Scientist: I want to start with the surface. The target is the DUF4115 domain-containing protein from Chromobacteriaceae, and the binder is a nanobody covering a patch of strands and loops, rich in polar side chains, with a glycine and a few charges. What is reported, poses and outcomes alike, is computed, not measured.

Target sequence: MADAASGHIQLNAQQAAWISVIDATGKKLQYGTLEAGSSKELTGTPPFQLKIGNAAQVQLSFNGQPVALTDKIRGTTAKIELK

Starting nanobody: QVQLVESGGGLVQAGDSLRLSCAASGRTDSIYAEAWFRQAPGKEREFVAAILWSTGITYYADSVRGRFTISKDNAKNTVNLRMNSLKSEDTAIYYCAARTLSSLFNAKKDEYYDYWGQGTQVTVSS

Modelled complex:
């Protein structure tokens, strides 16, 4: 049991979006394009470094809580750290 | 392990509204996502709408966006599809489907859904 050392990320793409998620150990939990309609759940070690293309079309949750991306968008891409 | 039963279908006029319900039983705590698909005679089954159980995130086919609303009632283990402004091209058998796996999937593709209801007929006359 290592729940205190792990985090859960949910990604949902309304339209195609490239997404990178790297956890604290350097593991690439997601690296590539999610298709429109995709739902993906990731587990890894926080903090996470996320880079989300087409970010207005992506919903992000961390440990069951929605994460707002609108104020993180520069151009079409959002960068966010989850910890 | 999960059983799904659709209800609410029927014959309506173009422009009418109709509400479909999908009642889930069995191991309903394992449901990750539920969706509605439809199949008209002679056509392939097509995606209509989906909802993720824990987050409430929804997906819609472009042909129904703005007219149909999918929602869930956790207390009753039901998922509803409210269909407004119905058109003759909405005539089809509507199927409720459920996915119990949380791994990567595409909510719009029927191949990712594990459990299916028997369907309910919706007929929209001109």
């Amino acid at each position: 049991m290592a729940d205190a050392a792990s985090g859960h990320i949910q990604l949902n793409a309304q339209q195609a979006a490239w997404i990178s998620v790297i956890d604290a150990t350097g593991k690439k939990l997601q690296y590539g394009t999610l298709e429109a309609g995709s739902s993906k759940e990731l587990t890894g070690t926080p903090p996470f470094q996320l880079k989300i293309g087409n970010a207005a079309q992506v919903q992000l949750s961390f440990n069951g809580q929605p994460v707002a991306l609108t104020d993180k968008i520069r151009g079409t891409t959002a960068k966010i750290e989850l910890k | 392990q999960v059983q799904l039963v659709e209800s609410g279908g029927g014959l309506v006029q173009a422009g009418d509204s109709l509400r479909l319900s999908c009642a889930a039983s069995g191991r309903t705590d394992s449901i990750y996502a539920e969706a509605w698909f439809r199949q008209a005679p002679g056509k392939e089954r097509e995606f209509v709408a989906a909802i993720l159980w824990s987050t409430g995130i929804t997906y819609y086919a472009d042909s129904v966006r703005g007219r149909f609303t999918i929602s869930k009632d956790n207390a009753k283990n039901t998922v509803n599809l409210r269909m407004n402004s119905l058109k003759s091209e909405d005539t089809a058998i509507y199927y409720c489907a459920a996915r119990t796996l949380s791994s990567l999937f595409n909510a719009k593709k029927d191949e990712y859904y594990d459990y299916w209801g028997q369907g309910t007929q919706v007929t929209v006359s001109s």

Number each chain sequentially from its first residue, not by an antibody scheme. What touches what at the start?

Colleague: Two CDRs do most of the work. In CDR2, Ile57 packs on the target's Asn12 and Gln59, the backbone of Thr58 bonds to Gln14, and Tyr59 reaches Asn12, Gln14, Gly37 and Ser38. In CDR3, the run from Ser102 to Lys109 lies along target residues 35 to 41. CDR1 adds Tyr32, hydrogen-bonded to Gln10. Each edit is tried on the best design so far, which I'll call the parent.

Scientist: With the Tyr59Leu variant in CDR2, does the binder become less sticky toward the target?

Colleague: Yes, less sticky, by prediction, so the parent stays. Tyr59 hydrogen-bonds through its side chain to Asn12 and to the backbone of Ser38, and packs on Gln14 and Gly37. Leu59 has no dependable modelled placement. Leucine can't hydrogen-bond through its side chain and has no ring, which probably accounts for the drop.

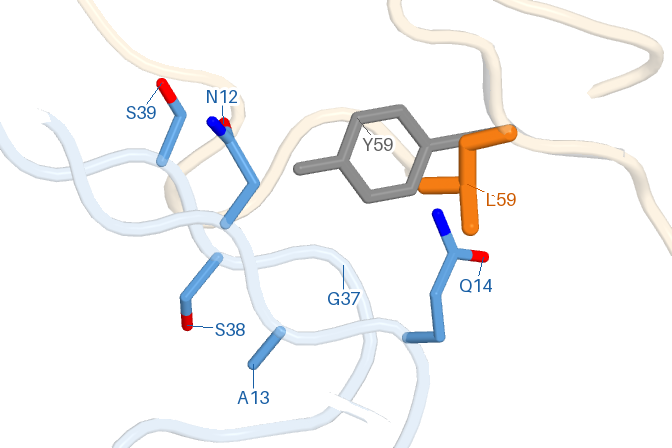
Tyr59Leu laid onto the earlier design's pose, with the old side chain gray, the new one orange and the target's residues, including Asn12, Gln14, Gly37 and Ser38, blue. Dashes in these pictures mark polar contacts in a single prediction; the text follows the consensus of the predictions, so the two can differ.

Scientist: Does Ile57Asn/Ser102Asn/Asn106Tyr, one edit in CDR2 and two in CDR3, improve binding to the target?

Colleague: No, it is predicted to make binding worse, and the parent is unchanged. Ile57 packs on Asn12 and Gln59, Ser102 hydrogen-bonds to Glu41, and the side chain of Asn106 bonds to the backbone of Ala36 while packing on Gly37. None of the replacements is placed reliably. Tyrosine is much bulkier than asparagine and may crowd position 106, but the three edits can't be separated.

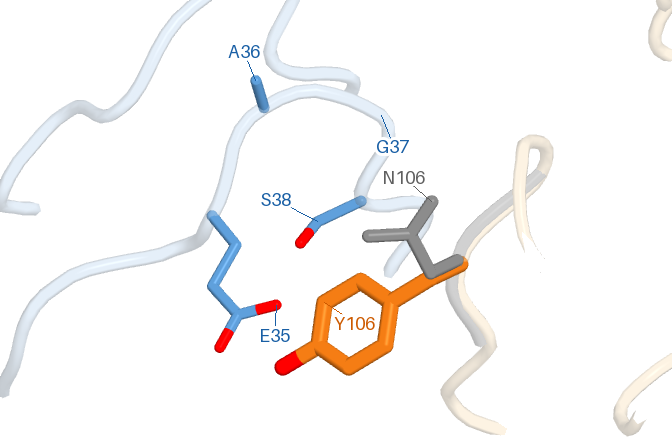
Asn106Tyr laid onto the earlier design's pose, with target residues Glu35, Ala36, Gly37 and Ser38.

Scientist: Predict the outcome of Ile57Gly on complex formation with the target.

Colleague: Complex formation is predicted to be disfavoured, and the parent stands. This edit is alone, so the result belongs to position 57. Isoleucine packs on Asn12 and Gln59; glycine has no side chain to do that, the likely reason for the loss. The model gives Gly57 no trustworthy contacts.

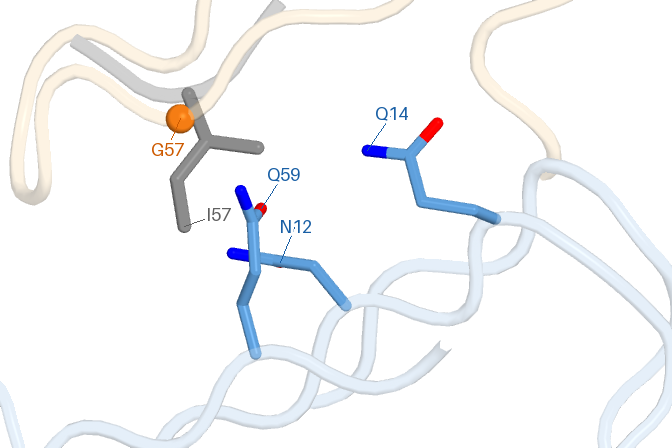
Ile57Gly, with target residues Asn12, Gln14 and Gln59.

Scientist: Back to position 59. With Tyr59Arg, does the binder become stickier?

Colleague: No, less sticky, the model predicts, and the edit is dropped. Arginine is long and can hydrogen-bond, yet no secure pose emerges to replace tyrosine's contacts with Asn12, Gln14, Gly37 and Ser38. Like leucine, it lacks an aromatic ring, which may be what this spot misses.

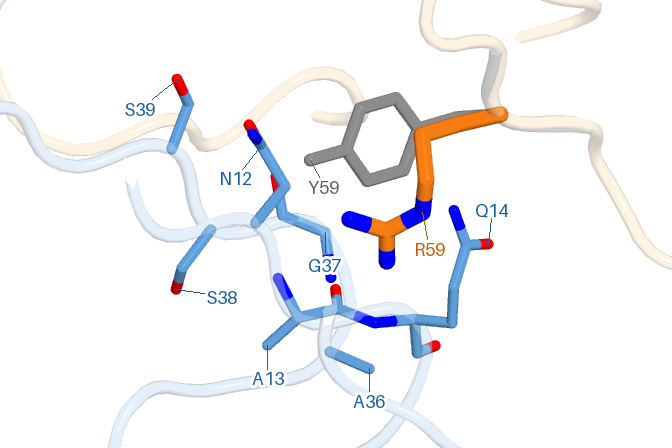
Tyr59Arg laid onto the earlier design's pose, with target residues including Asn12, Gln14, Gly37 and Ser38.

Scientist: Does Arg99Trp/Lys108Val/Lys109Asn, all in CDR3, improve binding to the target?

Colleague: No, the prediction is worse binding, and the parent carries on. Arg99 has no steady contact to lose. Lys108 packs on Gly37, and Lys109 forms a salt bridge with Glu35. Asparagine is uncharged and can't keep that salt bridge, a plausible part of the loss, though the edits came together and the new side chains are not placed with confidence.

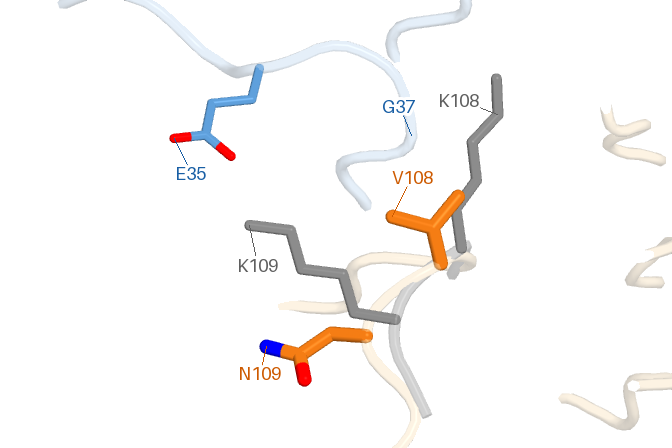
Lys108Val and Lys109Asn laid onto the earlier design's pose, with target residues Glu35 and Gly37.

Scientist: Predict the outcome of Leu52Gln/Leu104Gly/Ala107Ser on complex formation.

Colleague: Complex formation is predicted to be disfavoured; nothing is carried forward. Leu52, in CDR2, only grazes Gln10, Asn12 and Ser39. In CDR3, Leu104 packs on Lys40, and Ala107 pairs backbone to backbone with Gly37. Glycine at 104 removes the packing side chain, which may contribute, but no contact of the new residues is modelled clearly enough to divide the blame.

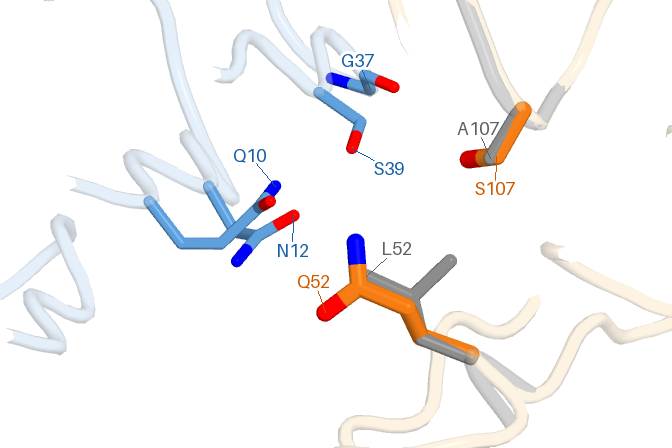
Leu52Gln and Ala107Ser laid onto the earlier design's pose, with target residues Gln10, Asn12, Gly37 and Ser39.

Scientist: With Leu52Gln/Tyr59Val/Ser102Asn/Ala107Gln, does the binder become less sticky toward the target?

Colleague: Yes, it is predicted to be less sticky, and the parent remains. Tyr59's hydrogen bonds and packing, Ser102's bond to Glu41 and Ala107's backbone pairing with Gly37 are all without a reliable successor in the model. Valine is small and has no ring, so position 59 is a reasonable suspect, but only a suspect among four edits.

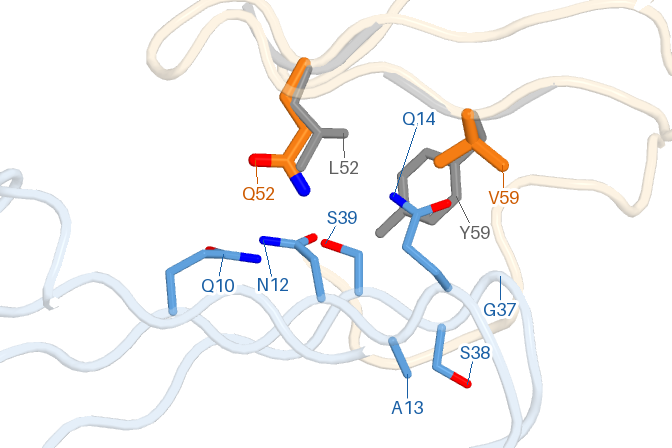
Tyr59Val and Leu52Gln laid onto the earlier design's pose, with target residues including Gln10, Asn12, Gln14, Gly37 and Ser38.

Scientist: Does Ser103Thr, in CDR3, improve binding to the target?

Colleague: No, it's predicted to be roughly neutral, so the parent isn't replaced. Ser103 makes only slight contact with Ser39, whereas Thr103 pairs backbone to backbone with Glu41. Meanwhile Tyr59 loses its hydrogen bond to the backbone of Ser38. One gain and one loss may roughly cancel.

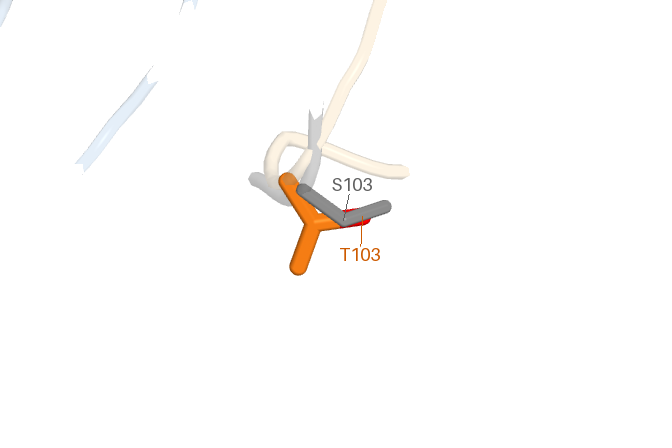
Ser103Thr, where no target residue is close enough to be drawn.

Scientist: Predict the outcome of Ala107Thr on complex formation with the target.

Colleague: Complex formation is predicted to be strongly favoured, a large improvement, and Thr107 is carried forward into a new parent. The backbone pairing with Gly37 survives, and threonine's side chain adds a hydrogen bond to Gly37's backbone. Tyr32 also gains a hydrogen bond to Glu41 and packs on it. Threonine's hydroxyl, absent from alanine, probably helps.

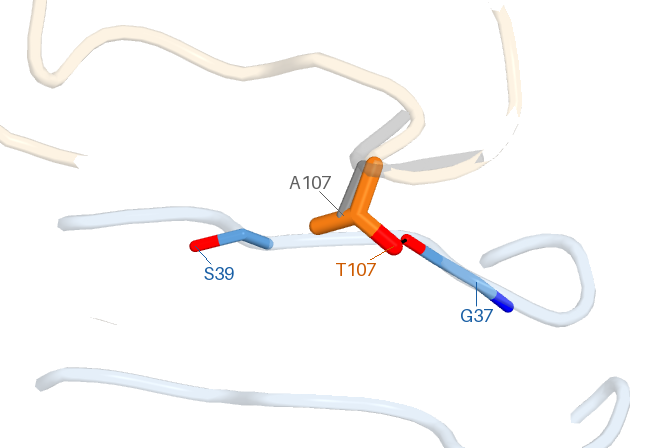
Ala107Thr, with target residues Gly37 and Ser39.

Scientist: With Tyr59Trp/Ser102Lys/Leu104Asp, does the binder become less sticky?

Colleague: No, stickier, according to the prediction, and all three edits enter the parent. Trp59 packs on Asn12, Gln14 and Gly37, and its side chain bonds to the backbone of Ala13. Asp104 still packs on Lys40, and adds a salt bridge to it and a hydrogen bond to the backbone of Glu41. Lys102 touches Glu41 only lightly, as Ser102 does in this parent. Opposite charges at 104 and Lys40 are a likely contributor, but no single edit earns the credit.

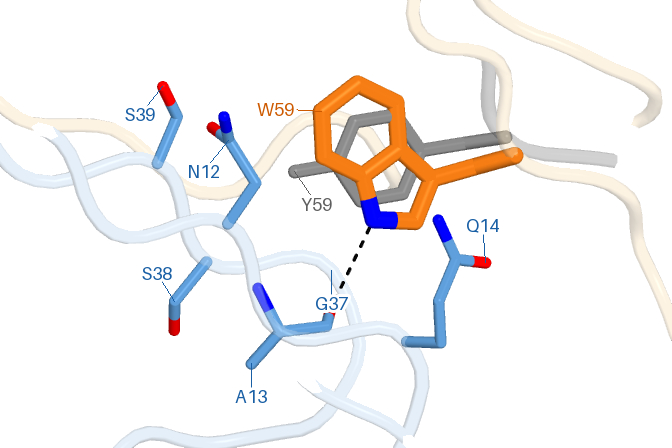
Tyr59Trp, with target residues including Asn12, Ala13, Gln14, Gly37 and Ser38.

Scientist: Does Leu52Phe/Asp104Glu/Lys108Arg improve binding to the target?

Colleague: No, it is predicted to make binding much worse, and the parent holds. At stake are Leu52's light touches, Asp104's contacts with Lys40 and Glu41, and Lys108's packing on Gly37. The replacements have no settled pose. Glutamate keeps the charge and arginine does too, so charge alone doesn't explain the drop; the added size of all three side chains may.

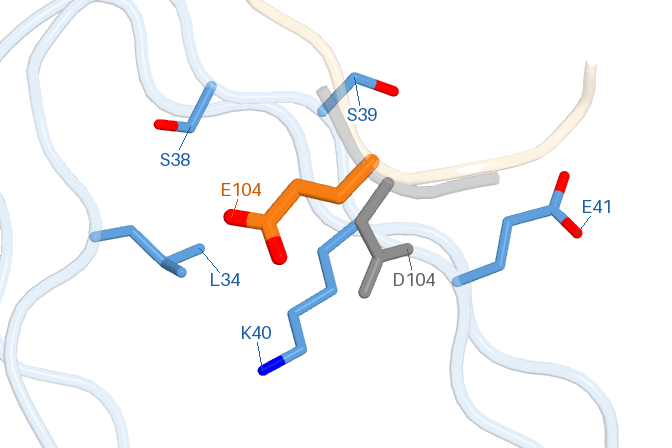
Asp104Glu, with target residues including Ser39, Lys40 and Glu41.

Scientist: Predict the outcome of Tyr32His/Thr58Ala/Trp59Ile/Asn106Ala on complex formation.

Colleague: Complex formation is predicted to be heavily disfavoured, and none of the four is kept. Tyr32 hydrogen-bonds to Gln10 and Glu41, Thr58's backbone to Gln14, and Asn106's side chain to Ala36's backbone, while Trp59 packs broadly. No replacement contact is modelled convincingly. Isoleucine lacks the ring and alanine at 106 lacks the polar group, so both probably hurt, in proportions unknown.

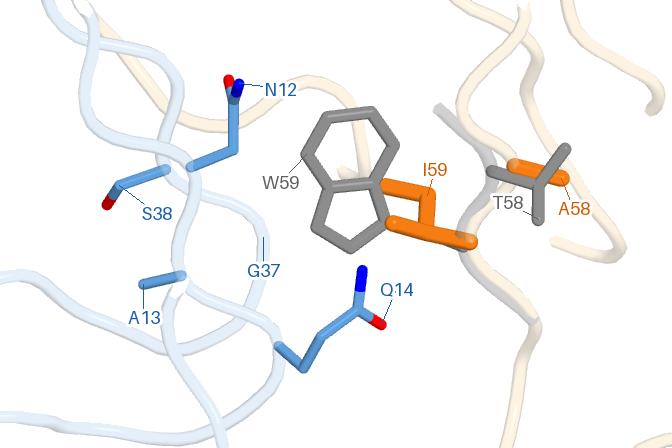
Trp59Ile and Thr58Ala laid onto the earlier design's pose, with target residues including Asn12, Ala13, Gln14 and Gly37.

Scientist: With Thr55Asn/Lys102Arg/Thr107Ala, does the binder become less sticky toward the target?

Colleague: No, it's predicted to become stickier, and all three go into the parent. Arg102 now forms a salt bridge with Glu41, where Lys102 only brushed it. Asn55, in CDR2, lightly touches Gln10, Asn12 and Ser61. Ala107 gives up threonine's side-chain bond but keeps the backbone pairing with Gly37. The new salt bridge may outweigh that loss, though the edits aren't separated.

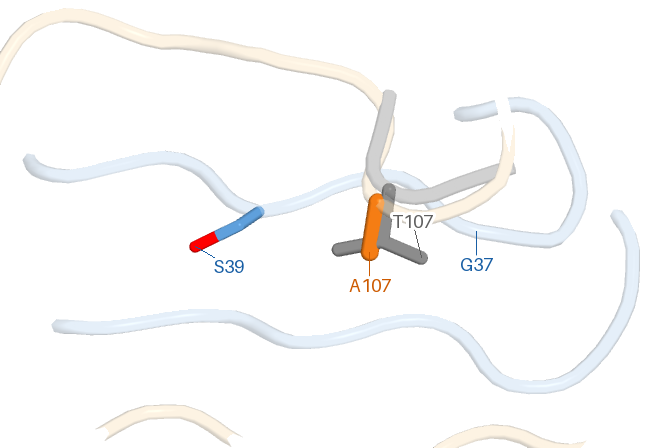
Thr107Ala, with target residues Gly37 and Ser39.

Scientist: Does Asn55Thr/Trp59Tyr/Arg102Ser/Ser103Ile improve binding?

Colleague: No, worse binding is predicted, so the parent keeps its residues. Tyr59 recovers its hydrogen bonds to Asn12 and Ser38's backbone, but tryptophan's packing on Asn12 and Ser39 goes. Ser102 loses the salt bridge with Glu41. Ile103 packs on Glu41 and bonds through its backbone to Ser39, yet Asp104 loses its contacts with Lys40, and Tyr32 its bond to Glu41. Serine's lack of charge is one likely cause among several.

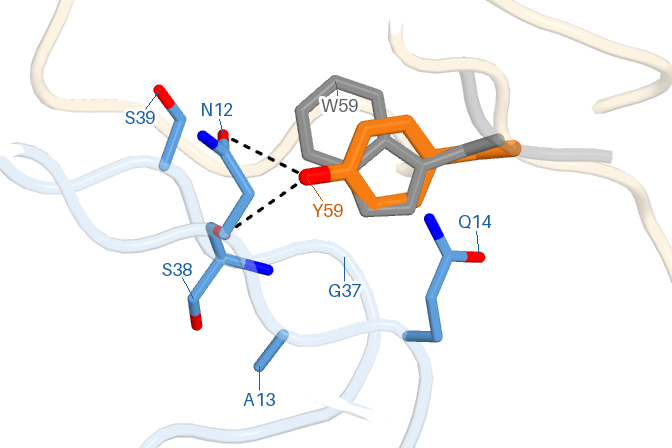
Trp59Tyr, with target residues including Asn12, Ala13, Gln14, Gly37 and Ser38.

Scientist: Predict the outcome of Leu52Phe/Arg102Tyr/Lys109Asn on complex formation.

Colleague: Complex formation is predicted to be severely disfavoured, and the parent stays put. Two salt bridges are at risk, Arg102 with Glu41 and Lys109 with Glu35, and neither tyrosine nor asparagine carries the positive charge to keep them. That likely matters, but Phe52 came along too, and the new residues lack a credible pose.

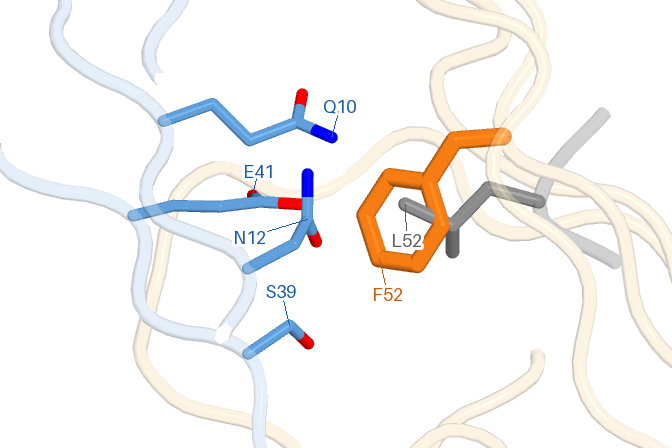
Leu52Phe, with target residues Gln10, Asn12, Ser39 and Glu41.

Scientist: With Tyr32Arg/Asn55Thr/Arg99Lys/Lys108His, does the binder become less sticky?

Colleague: No, stickier, by prediction, and the four edits are carried forward. His108 packs on Ala36 as well as Gly37. Otherwise the contacts look poorer: Arg32 has no steady partner where Tyr32 bonded to Gln10 and Glu41, Lys99 has none either, Thr55 makes only faint contact, and Asp104 loses its salt bridge with Lys40. The contacts don't really explain the gain.

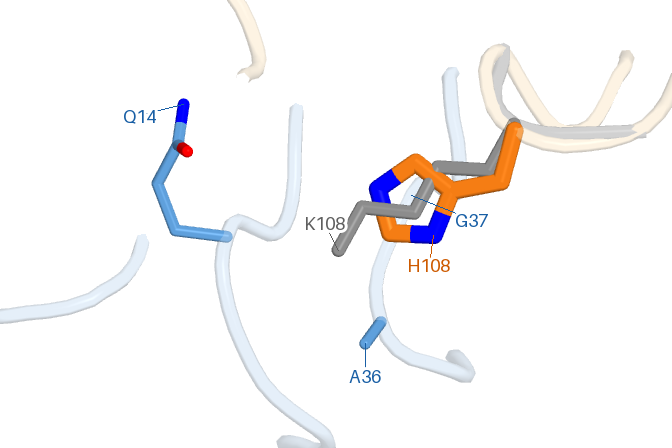
Lys108His, with target residues Gln14, Ala36 and Gly37.

Scientist: So which design ends up best?

Colleague: This one, predicted to be far better than the start. It differs by Tyr32Arg, Tyr59Trp, Arg99Lys, Ser102Arg, Leu104Asp and Lys108His.

Final design: QVQLVESGGGLVQAGDSLRLSCAASGRTDSIRAEAWFRQAPGKEREFVAAILWSTGITWYADSVRGRFTISKDNAKNTVNLRMNSLKSEDTAIYYCAAKTLRSDFNAHKDEYYDYWGQGTQVTVSS

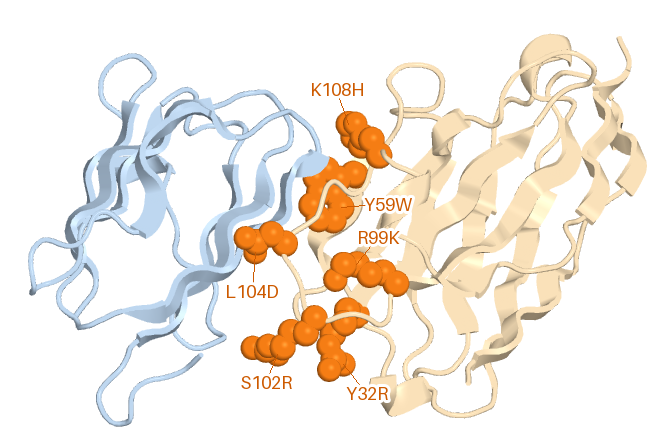
The whole final complex, target pale blue and binder pale orange, with the side chains that differ from the start as orange spheres.

Scientist: What does this target want from a binder?

Colleague: The predictions favor a large aromatic side chain at 59, over Asn12, Gln14 and Gly37. Leucine and arginine each fail there alone; valine and isoleucine fail in company. Tryptophan appears in the better designs, but its edge over tyrosine is never isolated. Position 57 wants a greasy side chain against Asn12 and Gln59: glycine fails alone, asparagine in a group. Leucine at 52 is the safe choice, since glutamine and phenylalanine appear only in losing groups.

Scientist: And CDR3?

Colleague: Keep asparagine at 106 for Ala36 and Gly37, and lysine at 109 for Glu35; every group that changes either does worse. At 104, aspartate suits the stretch by Lys40 and Glu41, while glycine and the longer glutamate sit in losing groups. At 102, a positive charge facing Glu41 looks useful, though that salt bridge isn't among the final design's confident contacts. At 107, preserve the backbone pairing with Gly37 and keep the side chain small: threonine helps alone, yet alanine serves in the final design. Histidine at 108 is promising but unproven by itself. Above all, avoid stripping the ring from 59 or the charge from 109.